How does an antibody grip a surface where aromatic rings and prolines lie among charged side chains? It has to cover the nonpolar patches while leaving the polar groups either a partner or access to water. That was the problem posed by this site on a DUF427 domain-containing protein from Kordiimonadaceae.

The target sequence was: MTAKNSGPGYKDYPDHSVELIPLPGKVQVTALGKVIAVSSAALRVEESRYPPVIYVPRTDVDFKALVENDHSTYCPFKGEARYWNIRVGNDFLGSAVWGYDTPYDEVAALKDYVAFYADKVDEISVDGIAQ

The starting antibody Fv was: VH: EVQLVESGGGLVQPGGSLRLSCAASGFDFDLYDMVWVRQAPGKGLEWVAFISHIQGATYYADTMKGRFTISRDNSKNTLYLQMNSLRAEDTAVYYCTRNDDDGKDSDVWGQGTLVTVSS VL: DIQMTQSPSSLSASVGDRVTITCSASSSITFFYWYQQKPGKSPKPWIYRATNLQSGVPSRFSGSGSGTDFTLTISSLQPEDFATYYCQHRLLPLITFGQGTKVEIK

Computed backbone of the complex, before any changes:
Amino acid sequence: MTAKNSGPGYKDYPDHSVELIPLPGKVQVTALGKVIAVSSAALRVEESRYPPVIYVPRTDVDFKALVENDHSTYCPFKGEARYWNIRVGNDFLGSAVWGYDTPYDEVAALKDYVAFYADKVDEISVDGIAQ
Amino acid sequence: EVQLVESGGGLVQPGGSLRLSCAASGFDFDLYDMVWVRQAPGKGLEWVAFISHIQGATYYADTMKGRFTISRDNSKNTLYLQMNSLRAEDTAVYYCTRNDDDGKDSDVWGQGTLVTVSS
Amino acid sequence: DIQMTQSPSSLSASVGDRVTITCSASSSITFFYWYQQKPGKSPKPWIYRATNLQSGVPSRFSGSGSGTDFTLTISSLQPEDFATYYCQHRLLPLITFGQGTKVEIK
């Protein structure tokens, strides 16, 4: 047991990689007909054994459209994820957004970001190109 | 009540195909990774395939690569296993499971469906 | 890939006996699990993260070990404990089972 907040998964797989790579270009997320995020400061997170995921700074997200829920999941490399629903008017997308409020040290910067389920939102684009 | 129910097992000749289904209920299926595990008669548990809840990334045990395809339909809360080029060694009870790496009260197993590959 | 080897393959014991099952991993791991399976039934989650009992598991069961060597112990064997016990390493998407240990009551 260490005093630092290191991901315990690295003990089992020391070569596991989670890279937080600045993503050039303008990211836009549209859900329920509304633009809910626009950012030029997104990250492409590349993780061993998984496809890349775009993370958007929380400050670039319209949090008035996000509704907290009780769902959570655990990653041995990133920490506990918490989830938000998206609400626009009377329309609702359950658990379409996730983030790490207290990520492990190896990915500490993720605390300031969220990611979106591509198959729940309308579109995630980079410089107008659908992802 | 969280529940997983497998179906689609049966008798098939070597070289044949089957598609297994796993109906999920009582939880938000699209938020969970899903797994197929099998057990040959009188033998131990063997991992078959994994599908991620994020972007549908898939992984297979080496012995199943190229013959089996895991898929999911989140709109129907259903997990699938397409099995092609079946062999006698594929005879087993097939279980679908919901797992995560924390493991506390989150692991769910179905009752299994029997696949018999025999002439 | 991580390989899991259980010992013994089977054992017979009397009600009230202390029973120990071991599982060895090919390299050091922390994400380690035990399952119980009775004949004709699906496996039941039993112990998670090496030492923690799932809800409803009797306190006569315990898990111990770290690194490469893990142990499931039944302090006083009961008739309902006859089953096959499987160890597992799991860090999704990677999953590996031990071959199982069958516990029979004399």

Numbering ran sequentially along each chain, following no antibody scheme. Nothing was measured in the lab: every structure was predicted, and every effect was judged from the computed interface. Each design was built on the best one so far, which I'll call the template.

The first design changed heavy-chain alanine 57 to tyrosine and light-chain serine 28 to tyrosine. The alanine, in CDR-H2, rested on target Pro51, while the serine, in CDR-L1, only grazed target Lys11 and Asp12. The pair was predicted to diminish binding. The heavy-chain tyrosine met target Tyr50 and Pro51, and the light-chain one met Lys11, but heavy-chain Gln55 lost its hydrogen bond to the backbone of target Pro52, and light-chain Leu91 left target Phe77. The added bulk may have displaced these contacts.

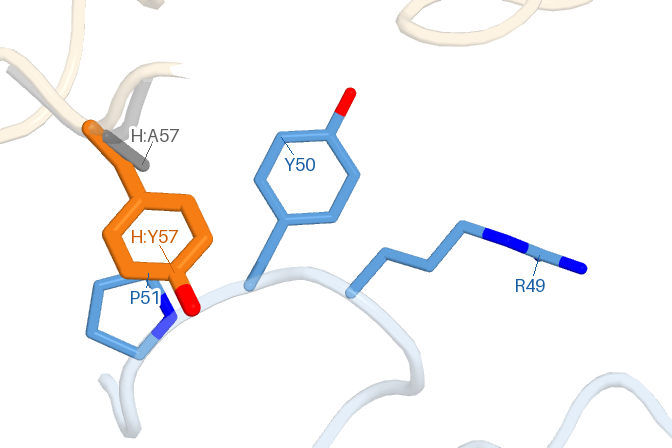
Heavy-chain alanine 57 to tyrosine, with the old side chain gray, the new one orange, and target Arg49, Tyr50 and Pro51 blue. Dashes in these pictures mark polar contacts in a single prediction; a bond that most other predictions lack is treated as absent in the text.

Next came heavy-chain isoleucine 54 to leucine, at a CDR-H2 position lying against target Trp98. The calculation disfavored it. Leucine touched the same tryptophan, so the contacts did not explain the loss.

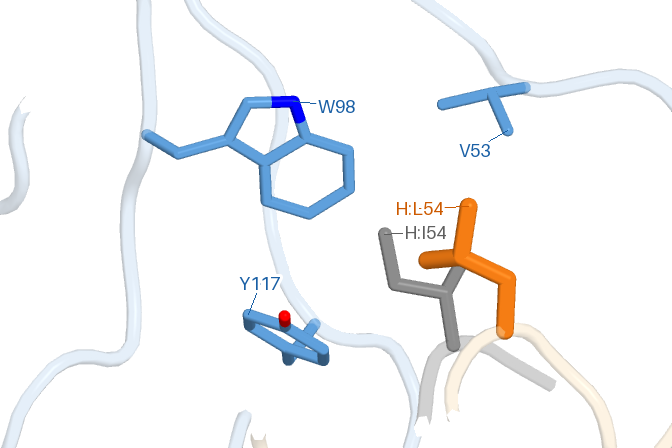
Heavy-chain isoleucine 54 to leucine, beside target Val53, Trp98 and Tyr117.

In CDR-L3, light-chain leucine 91 to valine shortened a side chain that touched target Gly9, Asp12, Tyr13, Pro76 and Phe77. This was expected to enhance affinity, and the design became the template. Valine kept only Asp12, Tyr13 and Phe77, which suggested that a compact nonpolar group fitted more comfortably against the two rings.

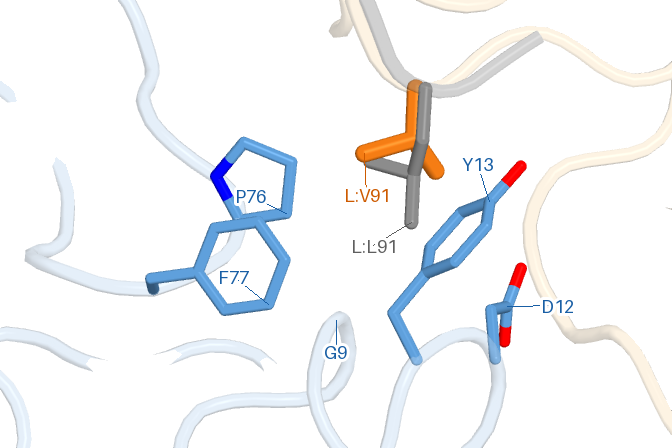
Light-chain leucine 91 to valine, among target Gly9, Asp12, Tyr13, Pro76 and Phe77.

Heavy-chain leucine 31 to threonine was then paired with light-chain valine 91 to serine. The leucine, in CDR-H1, touched target His71 and Ser95, and the valine held the contacts just described. The result was expected to be a far weaker binder, and the antibody could not be placed reliably on the target. Losing nonpolar surface was a plausible cause, though neither substitution could be singled out.

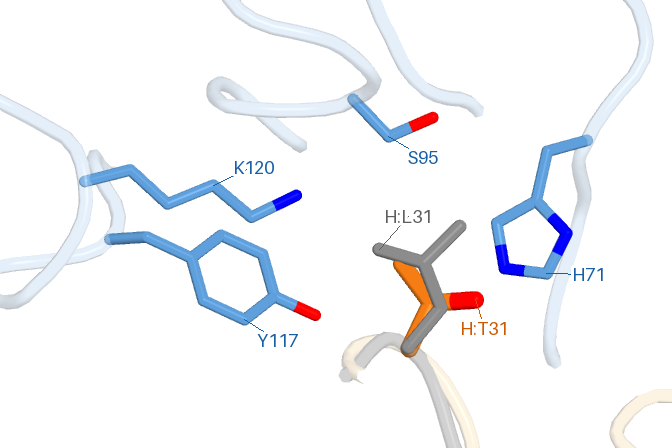
Heavy-chain leucine 31 to threonine, overlaid on the template's pose near target His71, Ser95, Tyr117 and Lys120.

Another design combined light-chain phenylalanine 31 to proline with light-chain valine 91 to leucine. The phenylalanine lay against target Pro8, Tyr74 and Pro76, and its backbone hydrogen-bonded to Asp12, which the valine also touched. The calculation strongly disfavored the pair and gave no dependable binding geometry. Leucine had been accommodated before, so suspicion fell on proline, which has neither an aromatic ring nor a backbone NH to donate.

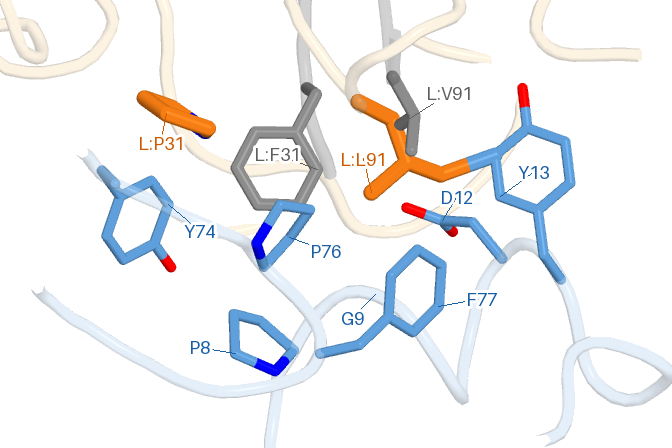
Light-chain valine 91 to leucine and phenylalanine 31 to proline, with target Pro8, Gly9, Asp12, Tyr13, Tyr74, Pro76 and Phe77.

Light-chain valine 91 to leucine was also tried with heavy-chain isoleucine 54 to proline. In this template the isoleucine touched target Trp98 and Tyr117. By the score, the design was far inferior. Leucine regained its original contacts, but proline reached only Tyr117, and the hydrogen bond from heavy-chain Gln55 to target Pro52 disappeared. Proline may have uncovered the tryptophan and distorted the loop, adding to the cost of giving up valine.

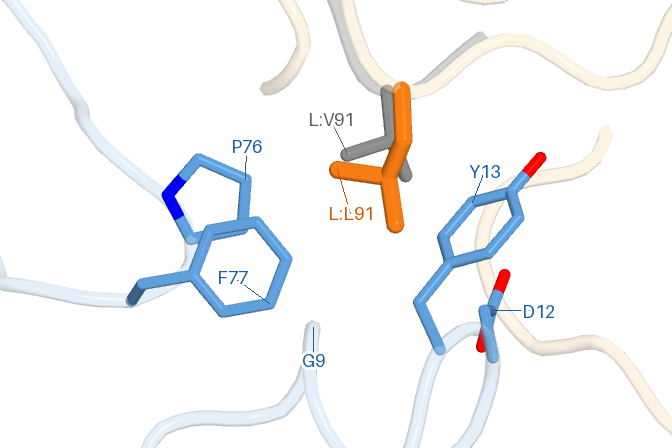
Light-chain valine 91 to leucine, with target Gly9, Asp12, Tyr13, Pro76 and Phe77.

Light-chain isoleucine 29 to asparagine put an amide where a hydrocarbon had leaned on target Asp12. It was predicted to diminish binding sharply. No trustworthy arrangement of the complex emerged, but one possibility was that CDR-L1 needed a hydrophobic residue here to hold its shape.

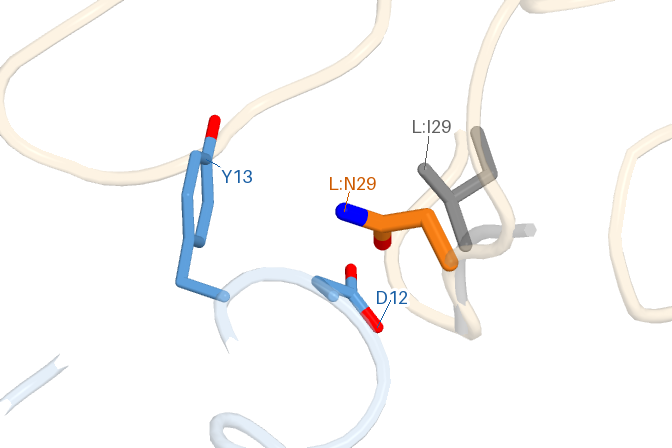
Light-chain isoleucine 29 to asparagine, overlaid on the template's pose near target Asp12 and Tyr13.

Heavy-chain leucine 31 to isoleucine moved the branch point of the side chain facing target His71 and Ser95. This design was expected to be a stronger binder and became the template. Isoleucine kept His71 and traded Ser95 for Thr73, Tyr83 and Tyr117, so its shape probably suited this largely aromatic patch. Among the accompanying shifts, heavy-chain Asp28 gained a hydrogen bond to target Ser95, and heavy-chain Tyr32 moved from target His71 to Thr73.

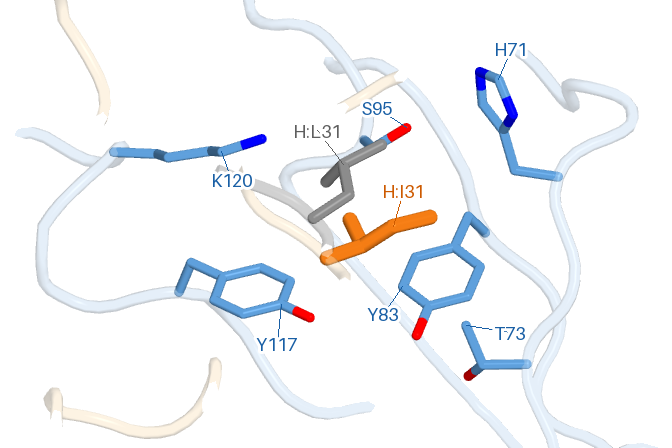
Heavy-chain leucine 31 to isoleucine, among target His71, Thr73, Tyr83, Ser95, Tyr117 and Lys120.

Light-chain phenylalanine 32 to leucine altered a CDR-L1 residue with no persistent hold on the target. Predicted binding was essentially unchanged, and the template stayed. Light-chain Val91 picked up a contact with target Asp12, but the leucine itself stayed out of the interface, which probably explained the indifference.

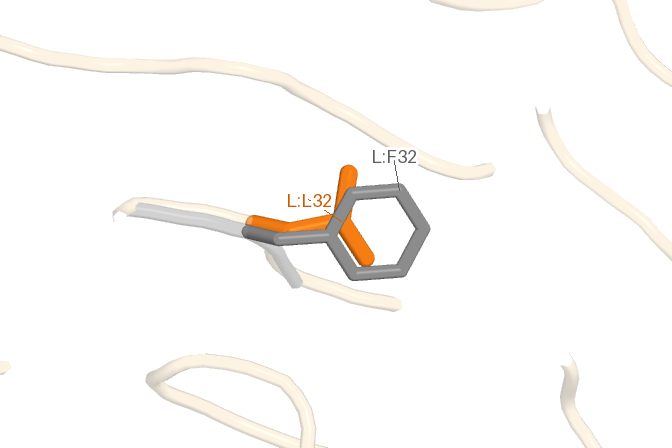
Light-chain phenylalanine 32 to leucine, with no target residue near enough to show.

Next door, light-chain phenylalanine 31 to tyrosine added a hydroxyl to the ring that now covered target Pro8, Gly9, Tyr74 and Pro76. This was expected to reduce affinity greatly. The tyrosine turned up at a different patch, against target Leu32 and Gly33, hydrogen-bonding to Asp122 and the Gly33 backbone, and the bond to Asp12 was gone. The original niche may have had no room or partner for a hydroxyl.

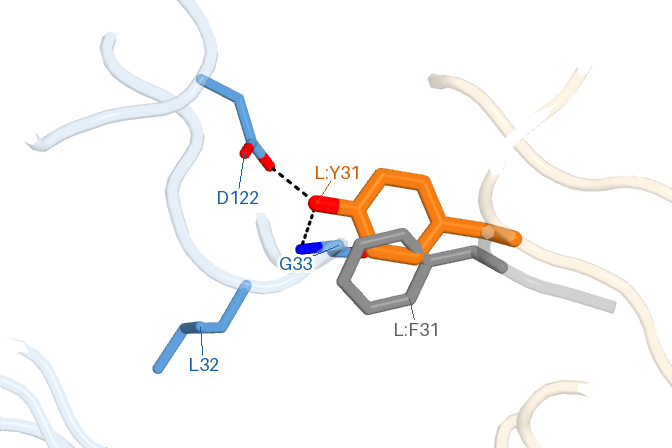
Light-chain phenylalanine 31 to tyrosine, with the template overlaid on the new pose near target Leu32, Gly33 and Asp122.

Heavy-chain aspartate 28 to arginine reversed the charge of the CDR-H1 residue hydrogen-bonded to target Ser95. The design scored as inferior. Arginine reached target His71 and Gly94, bonding to the glycine's backbone, but it also came close to target Lys120, where repulsion may have outweighed those gains.

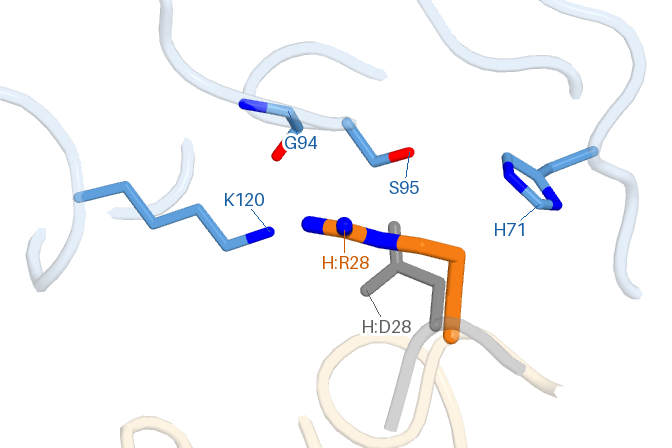
Heavy-chain aspartate 28 to arginine, near target His71, Gly94, Ser95 and Lys120.

Heavy-chain tyrosine 32 to arginine came together with light-chain phenylalanine 32 to leucine. The tyrosine rested on target Thr73, while the phenylalanine had no lasting partner. The pair was predicted to boost binding, and both substitutions entered the template. Arginine hydrogen-bonded to the backbone of target Ser72, the kind of bond a long donor side chain makes readily. Since the leucine alone had been neutral, arginine was the likelier contributor, at least in this setting.

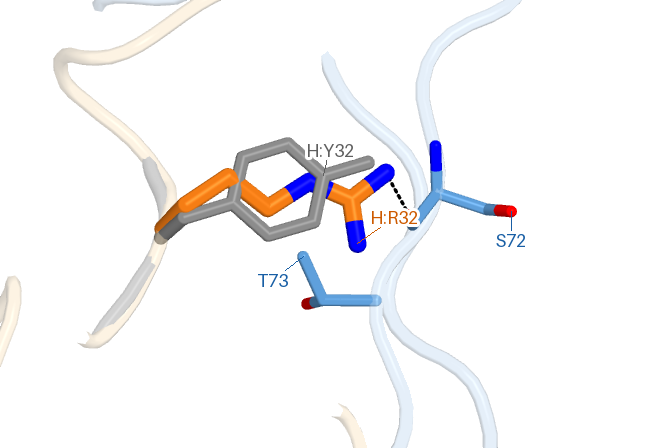
Heavy-chain tyrosine 32 to arginine, beside target Ser72 and Thr73.

The following design changed heavy-chain aspartate 30 to serine and light-chain threonine 30 to serine. The aspartate formed a salt bridge with target Lys120, while the threonine touched target Lys11 and hydrogen-bonded to Asp12. The calculation had no real preference, so neither was kept. The heavy-chain serine hydrogen-bonded to Lys120, and the light-chain serine preserved the Asp12 bonds and added one to the backbone of target Pro8. These polar contacts may have compensated for the lost salt bridge.

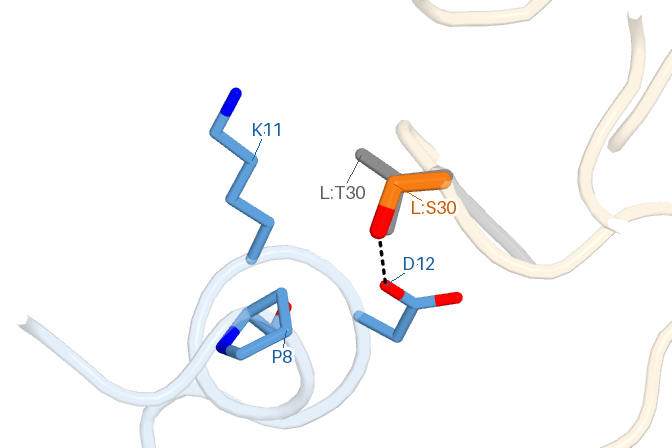
Light-chain threonine 30 to serine, with target Pro8, Lys11 and Asp12.

Light-chain isoleucine 29 to leucine revisited the position leaning on target Asp12. Expected affinity held level, and the template was retained. Leucine made the same contact. Set beside the asparagine result, this suggested that hydrophobic character mattered more here than branching.

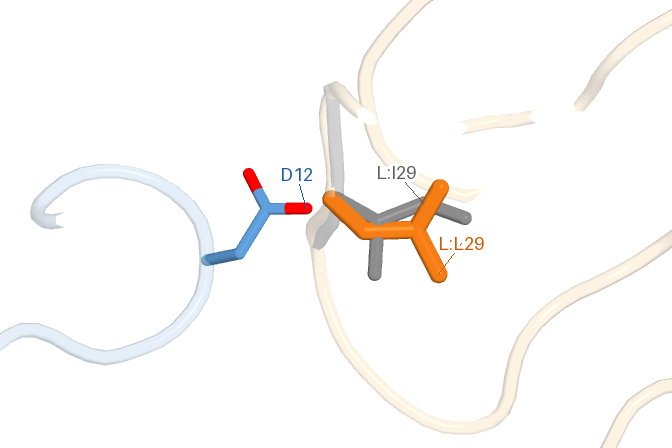
Light-chain isoleucine 29 to leucine, beside target Asp12.

Heavy-chain isoleucine 31 to arginine brought a charge to the patch of target His71, Thr73, Tyr83 and Tyr117. A weaker binder was predicted. Arginine touched His71, Ser95 and Tyr117 but gave up Thr73 and Tyr83, and heavy-chain Arg32 lost its bond to target Ser72. A long, flexible cation probably could not reproduce isoleucine's compact fit.

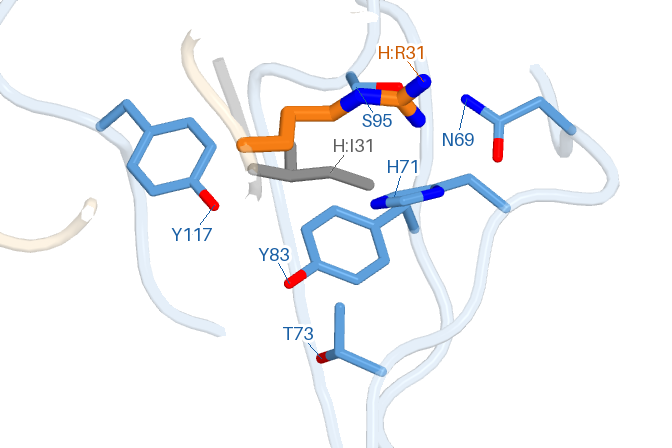
Heavy-chain isoleucine 31 to arginine, among target Asn69, His71, Thr73, Tyr83, Ser95 and Tyr117.

Heavy-chain arginine 32 to tyrosine was combined with heavy-chain alanine 57 to valine. The arginine bonded to the backbone of target Ser72, and the alanine sat on target Pro51. The design scored about even with the template and was not adopted. Tyrosine returned to target Thr73, valine stayed on Pro51, and heavy-chain Asp100 gained target Thr73 and Tyr74, while heavy-chain Gln55 lost its bond to target Pro52. Gains and losses may have cancelled, and arginine did not appear indispensable.

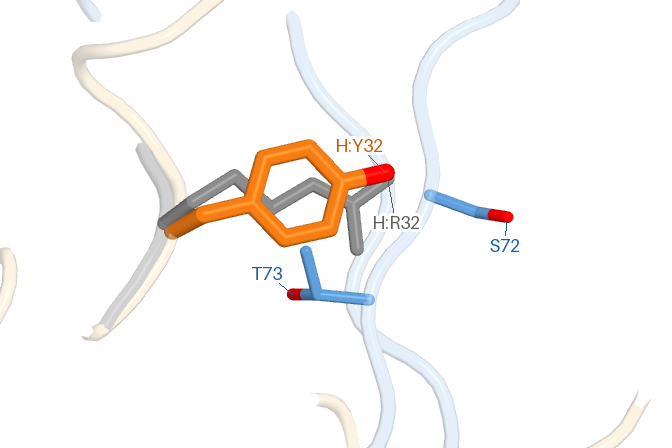
Heavy-chain arginine 32 to tyrosine, beside target Ser72 and Thr73.

The best design overall therefore carried heavy-chain Ile31 and Arg32 with light-chain Leu32 and Val91. It had a confidently modelled interface and was expected to be a far stronger binder than the starting antibody.

Its sequence was: VH: EVQLVESGGGLVQPGGSLRLSCAASGFDFDIRDMVWVRQAPGKGLEWVAFISHIQGATYYADTMKGRFTISRDNSKNTLYLQMNSLRAEDTAVYYCTRNDDDGKDSDVWGQGTLVTVSS VL: DIQMTQSPSSLSASVGDRVTITCSASSSITFLYWYQQKPGKSPKPWIYRATNLQSGVPSRFSGSGSGTDFTLTISSLQPEDFATYYCQHRVLPLITFGQGTKVEIK

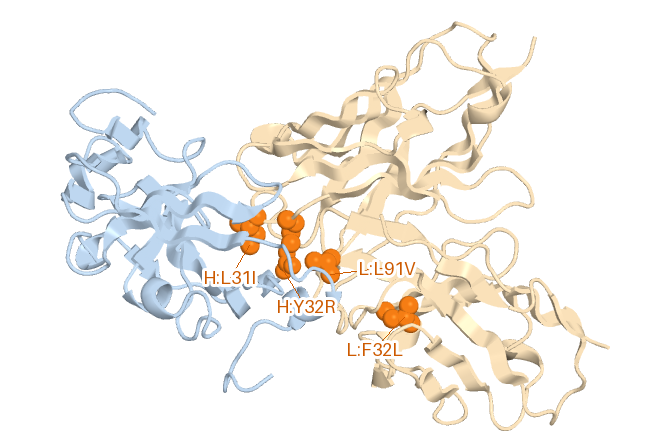
The final complex, with the target pale blue, the antibody pale orange, and the side chains that differ from the start as orange spheres.

So what did this target want? The predictions favored nonpolar side chains of particular shapes. Heavy-chain Ile31 fitted target His71, Thr73, Tyr83 and Tyr117, and heavy-chain Ile54 covered target Trp98. Light-chain Val91 met target Tyr13 and Phe77, light-chain Phe31 lay against target Pro8 and Pro76, and light-chain position 29 accepted isoleucine or leucine.

Around these, the predictions favored polar partners: a small hydroxyl side chain at light-chain position 30 for target Asp12, heavy-chain Asp28 for target Ser95, and heavy-chain Asp30, or perhaps serine, for target Lys120. Heavy-chain Arg32 and Gln55 supplied hydrogen bonds to the target backbone.

They disfavored arginine at heavy-chain positions 28 and 31, asparagine at light-chain position 29, and even one extra hydroxyl on light-chain Phe31. Paired substitutions also cautioned against putting prolines or small polar residues at the nonpolar anchors, and against adding bulky rings around them. At this site, fit appeared to count for more than size.